Q: What is the target, and where does the antibody sit?

A: It is a BolA family transcriptional regulator, or possibly one domain of it. The site spans a face of its beta sheet, neighbouring loops and helical residues near both ends. Every structure and binding outcome here is computed rather than measured.

Q: The target sequence is: MNADTIRELIQSGLPGADVRVLGDDGAHFEAVVIAPQFTGRSLVQRHQQVYACLGERMRAEIHALQLRTLSPEEVHKPS

The starting antibody Fv, numbered sequentially along each chain, is: VH: EVQLQQSGTVLARPGASVKMSCEASGYISNVDIIHWVKQRPGQGLEWIGAILASGGMKSYIQKFKGKAKLTAVTSTTSVYMELSSLTNEDSAVYYCTLSPFGSPEDYWGQGTLVTVSA VL: EIVLTQSPVTLSVTPGDSVSLSCRASRDVGSRLHWFQQTSHESPRLLIKYASTRLSGIPSRFSGSGSGTDFTLSINSVETEDFGMYFCQQDRGLSRTFGGGTKLEIK

Backbone model:
Amino acid sequence: MNADTIRELIQSGLPGADVRVLGDDGAHFEAVVIAPQFTGRSLVQRHQQVYACLGERMRAEIHALQLRTLSPEEVHKPS
Amino acid sequence: EVQLQQSGTVLARPGASVKMSCEASGYISNVDIIHWVKQRPGQGLEWIGAILASGGMKSYIQKFKGKAKLTAVTSTTSVYMELSSLTNEDSAVYYCTLSPFGSPEDYWGQGTLVTVSA
Amino acid sequence: EIVLTQSPVTLSVTPGDSVSLSCRASRDVGSRLHWFQQTSHESPRLLIKYASTRLSGIPSRFSGSGSGTDFTLSINSVETEDFGMYFCQQDRGLSRTFGGGTKLEIK
């Protein structure tokens, strides 16, 4: 499993999202997912939606995936 | 508008290490990604790796694993690249670059020249 | 690993000529192919993003076309400020690969 495959799976499951994934050890990854589908959704709902894009792959191949999930309105806002 | 300011020219001996900086001025988000690119004189551009500006996960192309080390300081929007075990093949200009989420823009630092000579 | 092959390596033209620069990808990159200009001693400047979208402030004589594996940068009526290096770059994944470049030089 590599970062580009994870990005493509998330992108396929969330049309219109801007997705970037880092990690080069095949096991630990961090994904930034900016999606209009996230507007009005809780953090838990957003993470569940991203994990659903990965399905079996999350259980079998990805050792750790850190997520940053934002709606387009939340980008460039100080945290 | 974002500007990327890189540290100055480095003259180094073979076997040494160098650490260079890339500091963003203007607003960048904690989810923005800083990329590093190498350009040898008169040659093309070669991607080294990337790091989240917040100091999170990083990725390198295989050629640069063990050669380059990326770090970030979240409080100052500064990213660093350290090159180790320098050889004359490491003599190049090194750029940091940023393509912010939600923007068509692509920002490049002015470059850091590294010269390795015996 | 995606290889970008640019051709020709060098283009020698007179100002006012129109030219086309080619970039070929070893694998499908969709529209994630971008064109940069680099003049001496400066960082690369983005001209065209996503194969065909010209950035703000880029003259209309620059245009891009293509998708998948074959891409073209066109310059209608080359001006003296256009001489320099042109690189294509892909970012389908995280890593960004660049073509070897085309040098546009005065004849």
């Amino acid at each position: 499993m590599n970062a580009d495959t994870i990005r493509e799976l998330i992108q396929s499951g969330l049309p219109g999202a801007d997705v970037r994934v880092l990690g080069d050890d095949g096991a630990h990854f961090e994904a930034v997912v900016i999606a209009p589908q996230f507007t009005g959704r809780s953090l838990v709902q957003r993470h569940q939606q991203v994990y659903a894009c990965l399905g079996e792959r999350m259980r079998a191949e990805i050792h750790a995936l850190q997520l940053r999930t934002l709606s387009p309105e939340e980008v460039h806002k100080p945290s | 508008e974002v500007q990327l300011q890189q540290s100055g020219t480095v003259l180094a001996r073979p076997g040494a290490s160098v650490k260079m900086s890339c500091e963003a001025s203007g607003y960048i988000s904690n989810v923005d990604i800083i990329h590093w690119v190498k350009q040898r004189p008169g040659q093309g551009l070669e991607w080294i790796g990337a790091i989240l500006a917040s100091g999170g996960m990083k990725s390198y192309i295989q050629k640069f694993k063990g050669k380059a080390k990326l770090t970030a300081v979240t409080s100052t929007t500064s990213v660093y690249m350290e090159l180790s075990s320098l050889t004359n093949e490491d003599s190049a200009v090194y750029y940091c670059t940023l393509s912010p989420f939600g923007s068509p823009e692509d920002y490049w630092g002015q470059g850091t020249l590294v010269t390795v000579s015996a | 690993e995606i290889v970008l092959t640019q051709s020709p390596v060098t283009l020698s033209v007179t100002p006012g000529d129109s030219v086309s620069l080619s970039c070929r990808a070893s694998r499908d990159v969709g529209s994630r192919l971008h064109w940069f200009q680099q003049t001496s001693h400066e960082s690369p400047r983005l001209l065209i993003k996503y194969a065909s979208t010209r950035l703000s402030g880029i003259p209309s004589r620059f245009s891009g076309s293509g998708s998948g594996t074959d891409f073209t940068l066109s310059i209608n009526s080359v001006e003296t400020e256009d001489f320099g290096m042109y690189f294509c770059q892909q970012d389908r994944g995280l890593s960004r690969t660049f073509g070897g470049g085309t040098k546009l030089e005065i004849k």

Taking this as the first reference, is the light-chain Leu94Ser variant predicted to bind worse?

A: Yes, worse. Leu94, in CDR-L3, rests against the target's Leu22. Serine keeps the backbone hydrogen bond to target Asp4 and adds one to the Val21 backbone, but loses that hydrophobic contact, which probably matters more.

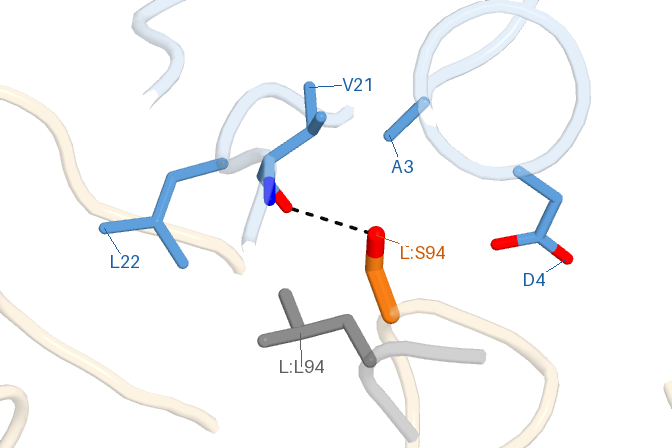
Light-chain Leu94Ser near Asp4, Val21 and Leu22, with the old side chain gray, the new one orange and target residues blue. Dashes in these pictures mark polar contacts in a single prediction; the description keeps to bonds found in a majority of the models.

Q: What is the net predicted effect of heavy-chain Tyr27Thr?

A: No net effect. The CDR-H1 tyrosine lies against the target's His76 and Pro78, while threonine makes no lasting contact. That packing appears dispensable.

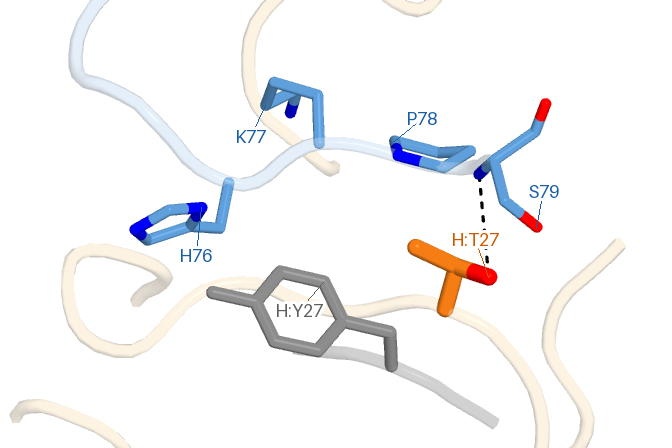
Heavy-chain Tyr27Thr near target His76 and Pro78.

Q: Does heavy-chain Lys58Thr bring stronger predicted binding?

A: Yes, and this variant becomes the reference. Both side chains, in CDR-H2, only graze the target's Leu22, Gly23 and Asp24, so the contacts do not explain the gain.

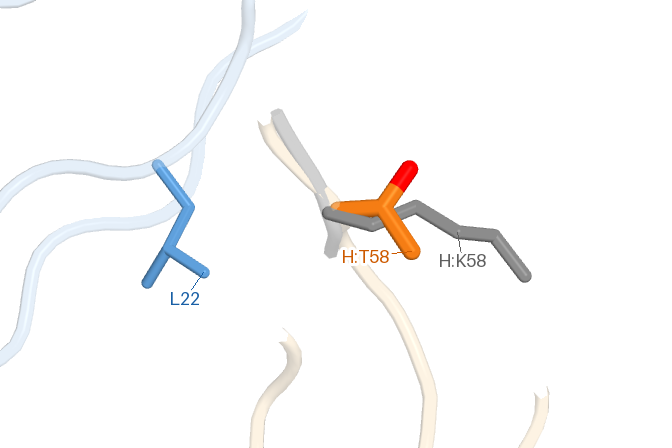
Heavy-chain Lys58Thr near target Leu22.

Q: Would heavy-chain Ile33Phe be expected to mature affinity?

A: No, predicted affinity erodes. Ile33, in CDR-H1, packs against target Arg20, and phenylalanine reaches Leu22 as well. However, heavy-chain Val31 loses target Arg68, and heavy-chain Leu52 loses Leu22 and Glu30. The bulky ring may displace its neighbours, outweighing gains such as a salt bridge from light-chain Arg27 to target Asp4.

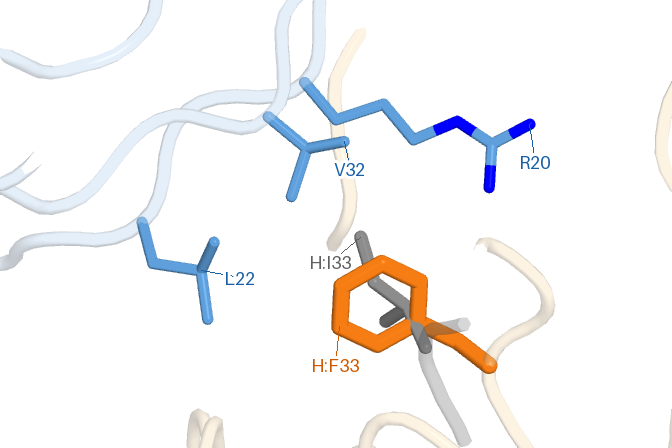
Heavy-chain Ile33Phe near target Arg20, Leu22 and Val32.

Q: Is heavy-chain Phe101His going to bind worse in the models?

A: No, about equally. Phe101, in CDR-H3, covers the target's Asp18, Arg20, Val32 and Ile34, and its backbone bonds to His76. Histidine keeps Asp18 and Ile34, trading the rest for a hydrogen bond to Asp18 and contact with Val75. The exchange seems even.

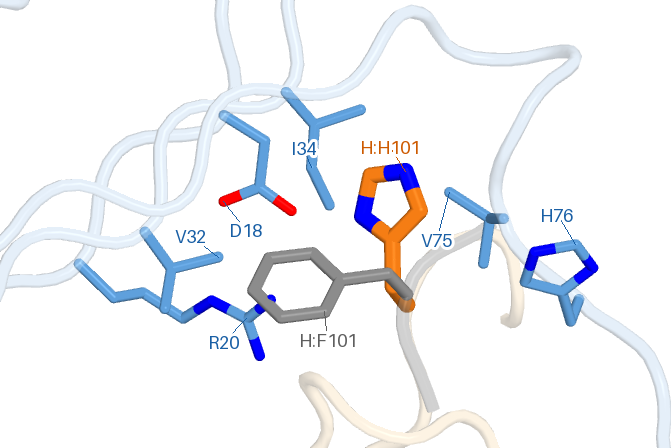
Heavy-chain Phe101His near target Asp18, Arg20, Val32, Ile34 and Val75.

Q: What does heavy-chain Ser59His do to predicted binding overall?

A: There is no net change. Both residues hydrogen-bond from CDR-H2 to the target's Gly23 backbone. Histidine adds packing against Leu22 and Asp24, perhaps offset by hydrogen bonds lost elsewhere to the target's His76 and Lys77.

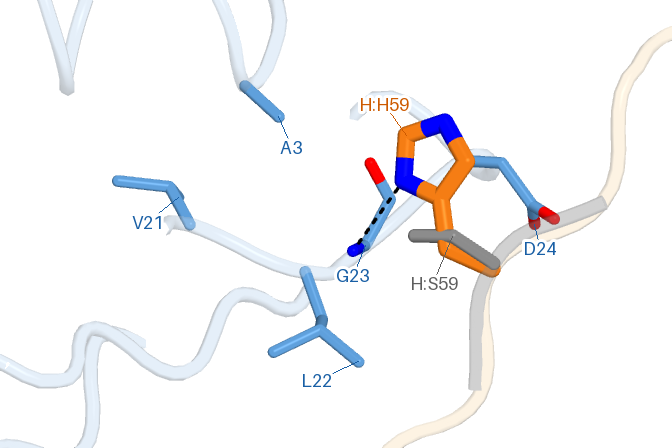
Heavy-chain Ser59His near target Leu22, Gly23 and Asp24.

Q: With heavy-chain Thr58 in place, does light-chain Leu94Ser strengthen predicted binding?

A: No, binding weakens. Serine bonds to target Asp4 through both backbone and side chain, but gives up leucine's contact with Leu22. Polar bonds seem a poor replacement here.

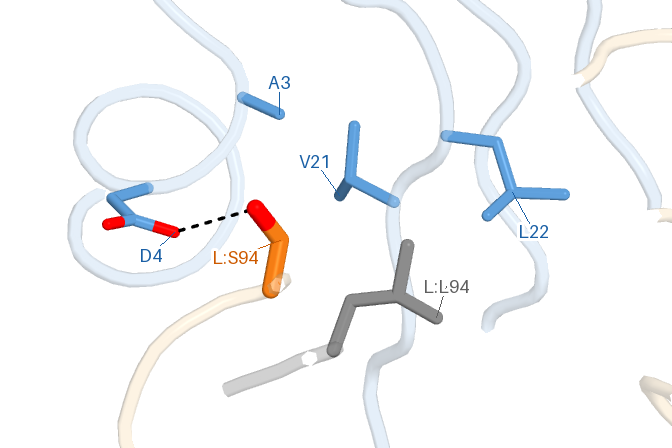
Light-chain Leu94Ser near target Asp4, Val21 and Leu22.

Q: Would light-chain Gly93Ser count as affinity-maturing?

A: Yes, it is predicted to mature affinity and is carried forward. Glycine only brushes target Asp4 and Arg7, and serine only Asp4. Elsewhere, heavy-chain Ile33 gains target Leu22, heavy-chain Lys65 forms a salt bridge with Asp24, and the heavy-chain Ser99 backbone bonds to Arg20, while some other packing is lost. Serine may stiffen CDR-L3, but the same gains accompanied the preceding, weaker variant, so the cause is uncertain.

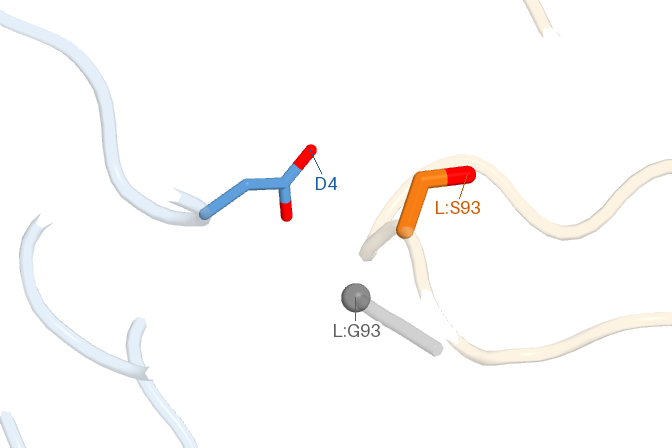
Light-chain Gly93Ser near target Asp4, with the old binder laid onto the new pose.

Q: Is heavy-chain Asn30Val expected to bind worse?

A: No, about equally. This CDR-H1 position bonds to target Arg68 through its backbone, which valine does just as asparagine does.

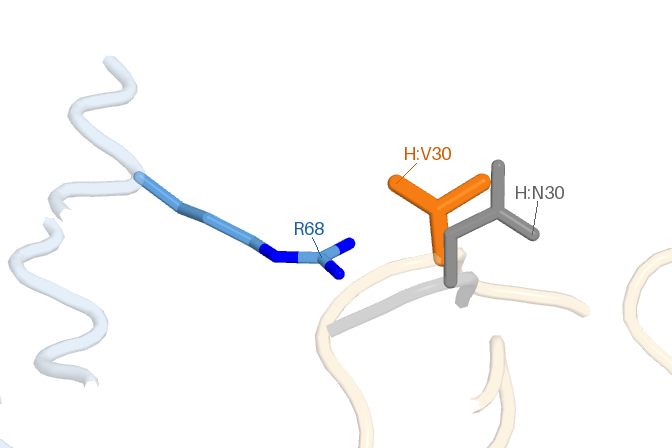
Heavy-chain Asn30Val near target Arg68.

Q: What is the net computed effect of heavy-chain Phe101Met?

A: No net effect. Methionine, also large and hydrophobic, covers the same target residues, Asp18, Arg20, Val32 and Ile34. A new backbone bond from heavy-chain Gly102 to Asp18 brings no evident benefit.

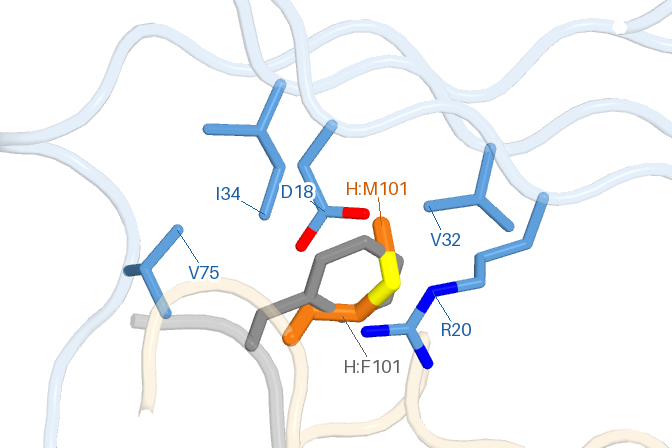
Heavy-chain Phe101Met near target Asp18, Arg20, Val32 and Ile34.

Q: Now that its neighbour is Ser93, does light-chain Leu94Ser give stronger predicted binding?

A: No, it weakens binding again. The backbone bond to target Asp4 stays and a side-chain bond joins it, but the Leu22 contact disappears. The same loss across these backgrounds suggests that this spot needs hydrophobic packing.

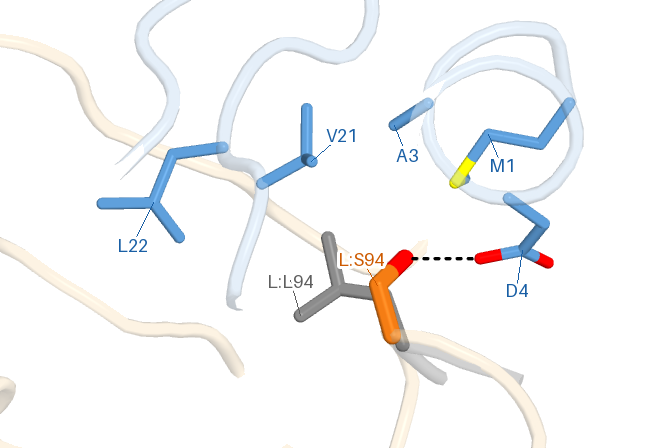
Light-chain Leu94Ser near target Asp4, Val21 and Leu22.

Q: Would light-chain Arg92Ser be expected to mature affinity?

A: No, it erodes affinity in the models. Arg92, in CDR-L3, forms a salt bridge with the target's Glu8 while sitting near the like-charged Arg7. Serine keeps the backbone bond to Arg7 and removes both charge interactions. The attraction apparently outweighs the repulsion.

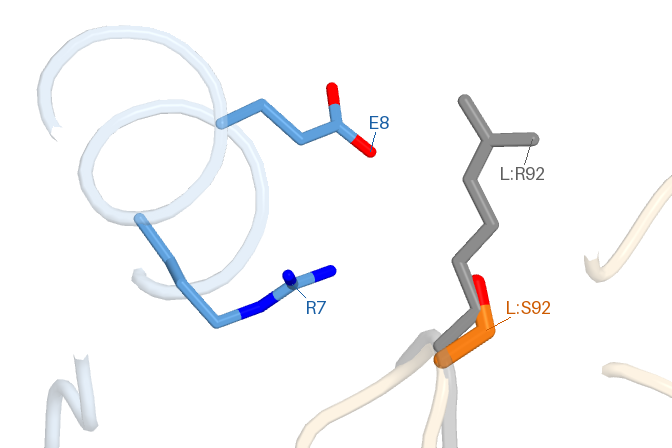
Light-chain Arg92Ser near target Arg7 and Glu8.

Q: Is heavy-chain Phe101Ala predicted to bind worse?

A: No, about equally. Alanine scarcely reaches the target patch of Asp18, Arg20, Val32 and Ile34 that phenylalanine covers, while heavy-chain Tyr27 picks up target Lys77. Despite its broad contact, the ring seems to contribute little.

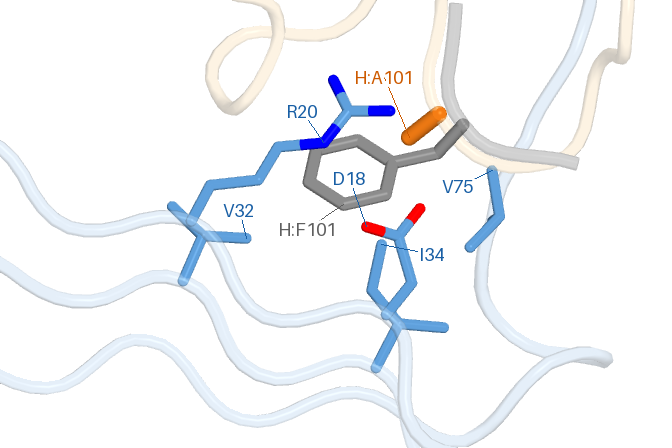
Heavy-chain Phe101Ala near target Asp18, Arg20, Val32 and Ile34.

Q: On balance, what does heavy-chain Asn30Lys do to predicted binding?

A: It leaves it level. The backbone bond to target Arg68 gives way to a glancing contact, so even that bond appears optional.

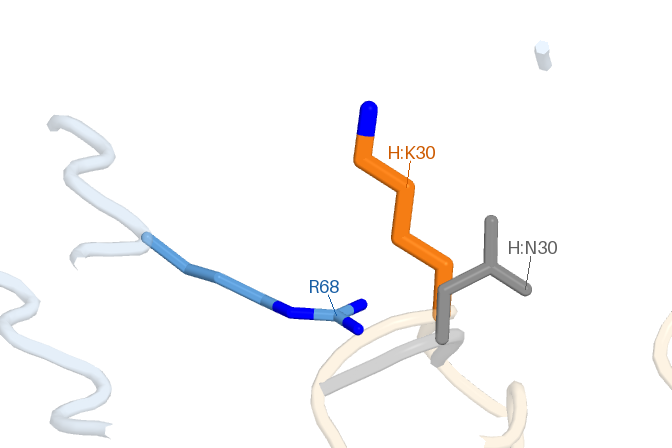
Heavy-chain Asn30Lys near target Arg68.

Q: Does heavy-chain Ser59Asp bring stronger binding than the reference?

A: No, predicted binding weakens. Aspartate keeps the bond to the target's Gly23 backbone and touches Leu22, but puts a negative charge beside Asp24, where serine packs. Since the larger histidine is tolerated, repulsion is a likelier cause than size.

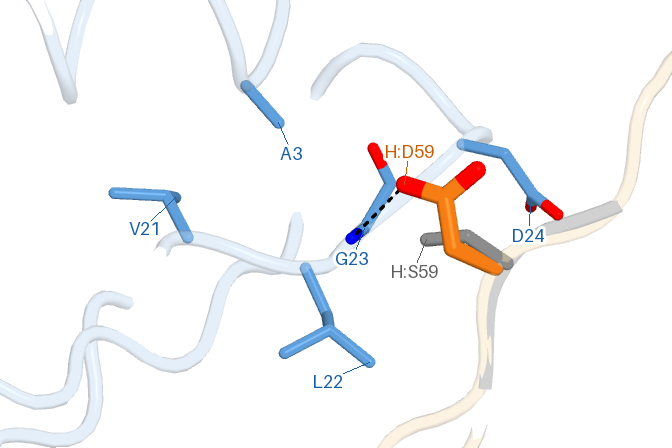
Heavy-chain Ser59Asp near target Leu22, Gly23 and Asp24.

Q: Would heavy-chain Ile28Thr be considered affinity-maturing?

A: Yes, predicted affinity improves, and this becomes the reference. Neither residue at this CDR-H1 position holds a lasting contact with the target, so any effect is presumably indirect.

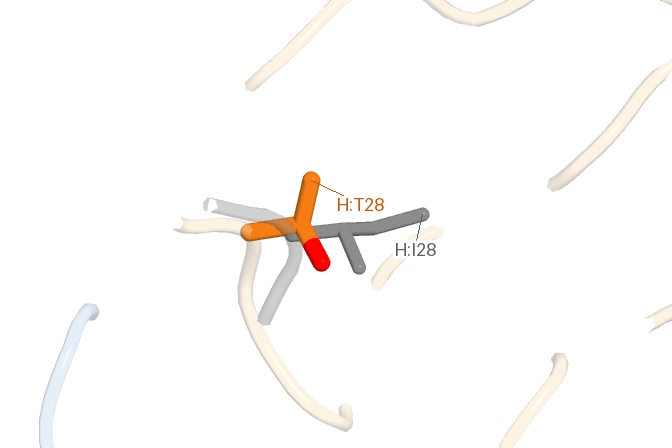
Heavy-chain Ile28Thr, with no target residue close enough to be drawn.

Q: With heavy-chain Thr28 in place, is heavy-chain Phe101Met going to bind worse?

A: Yes, worse in this prediction. Methionine again covers the target's Asp18, Arg20, Val32 and Ile34, and heavy-chain Gly102 again bonds to Asp18. The contacts do not explain why a previously neutral substitution now costs something.

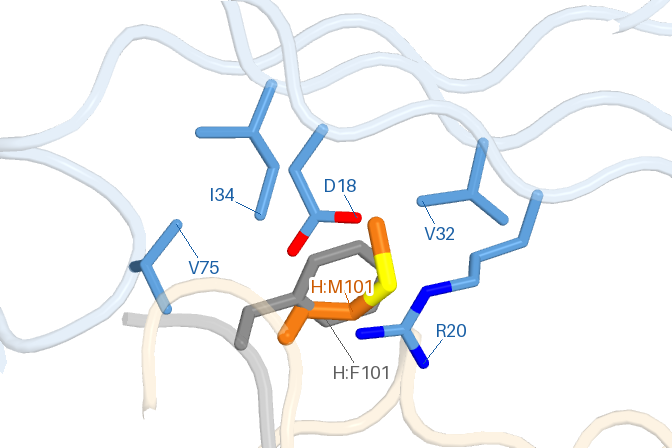
Heavy-chain Phe101Met near target Asp18, Arg20, Val32 and Ile34.

Q: Which design comes out best?

A: The one combining heavy-chain Ile28Thr/Lys58Thr with light-chain Gly93Ser. It is predicted to bind far better than the start, with a confidently modelled interface.

Its sequence is: VH: EVQLQQSGTVLARPGASVKMSCEASGYTSNVDIIHWVKQRPGQGLEWIGAILASGGMTSYIQKFKGKAKLTAVTSTTSVYMELSSLTNEDSAVYYCTLSPFGSPEDYWGQGTLVTVSA VL: EIVLTQSPVTLSVTPGDSVSLSCRASRDVGSRLHWFQQTSHESPRLLIKYASTRLSGIPSRFSGSGSGTDFTLSINSVETEDFGMYFCQQDRSLSRTFGGGTKLEIK

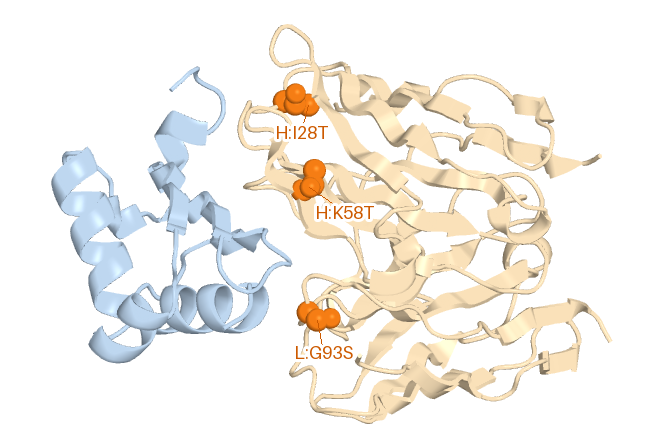
The final complex, with the target pale blue, the binder pale orange and side chains that differ from the start as orange spheres.

Q: What does this target want from a binder?

A: The predictions favor a hydrophobic light-chain Leu94 against target Leu22, and a positive light-chain Arg92 beside target Glu8. Over the sheet, they prefer heavy-chain Ile33 to a bulkier ring. Beside target Asp24, they accept serine or histidine at heavy-chain 59 but disfavor a negative charge.

The modelled interface also rests on heavy-chain Val31, Leu52, Ser54 and Met57 across the target's Leu22, Glu30, Val32 and Arg68, and on framework heavy-chain Tyr60 and Lys65 at Asp24, though these go untested. Heavy-chain 27 and 30 appear tolerant, as does 101 mostly, with phenylalanine the safer choice over methionine.

The predicted gains come from small polar residues at heavy-chain 28 and 58 and light-chain 93, all with little or no target contact. The models thus favor tuning these loop positions while avoiding loss of the leucine packing or the Glu8 salt bridge.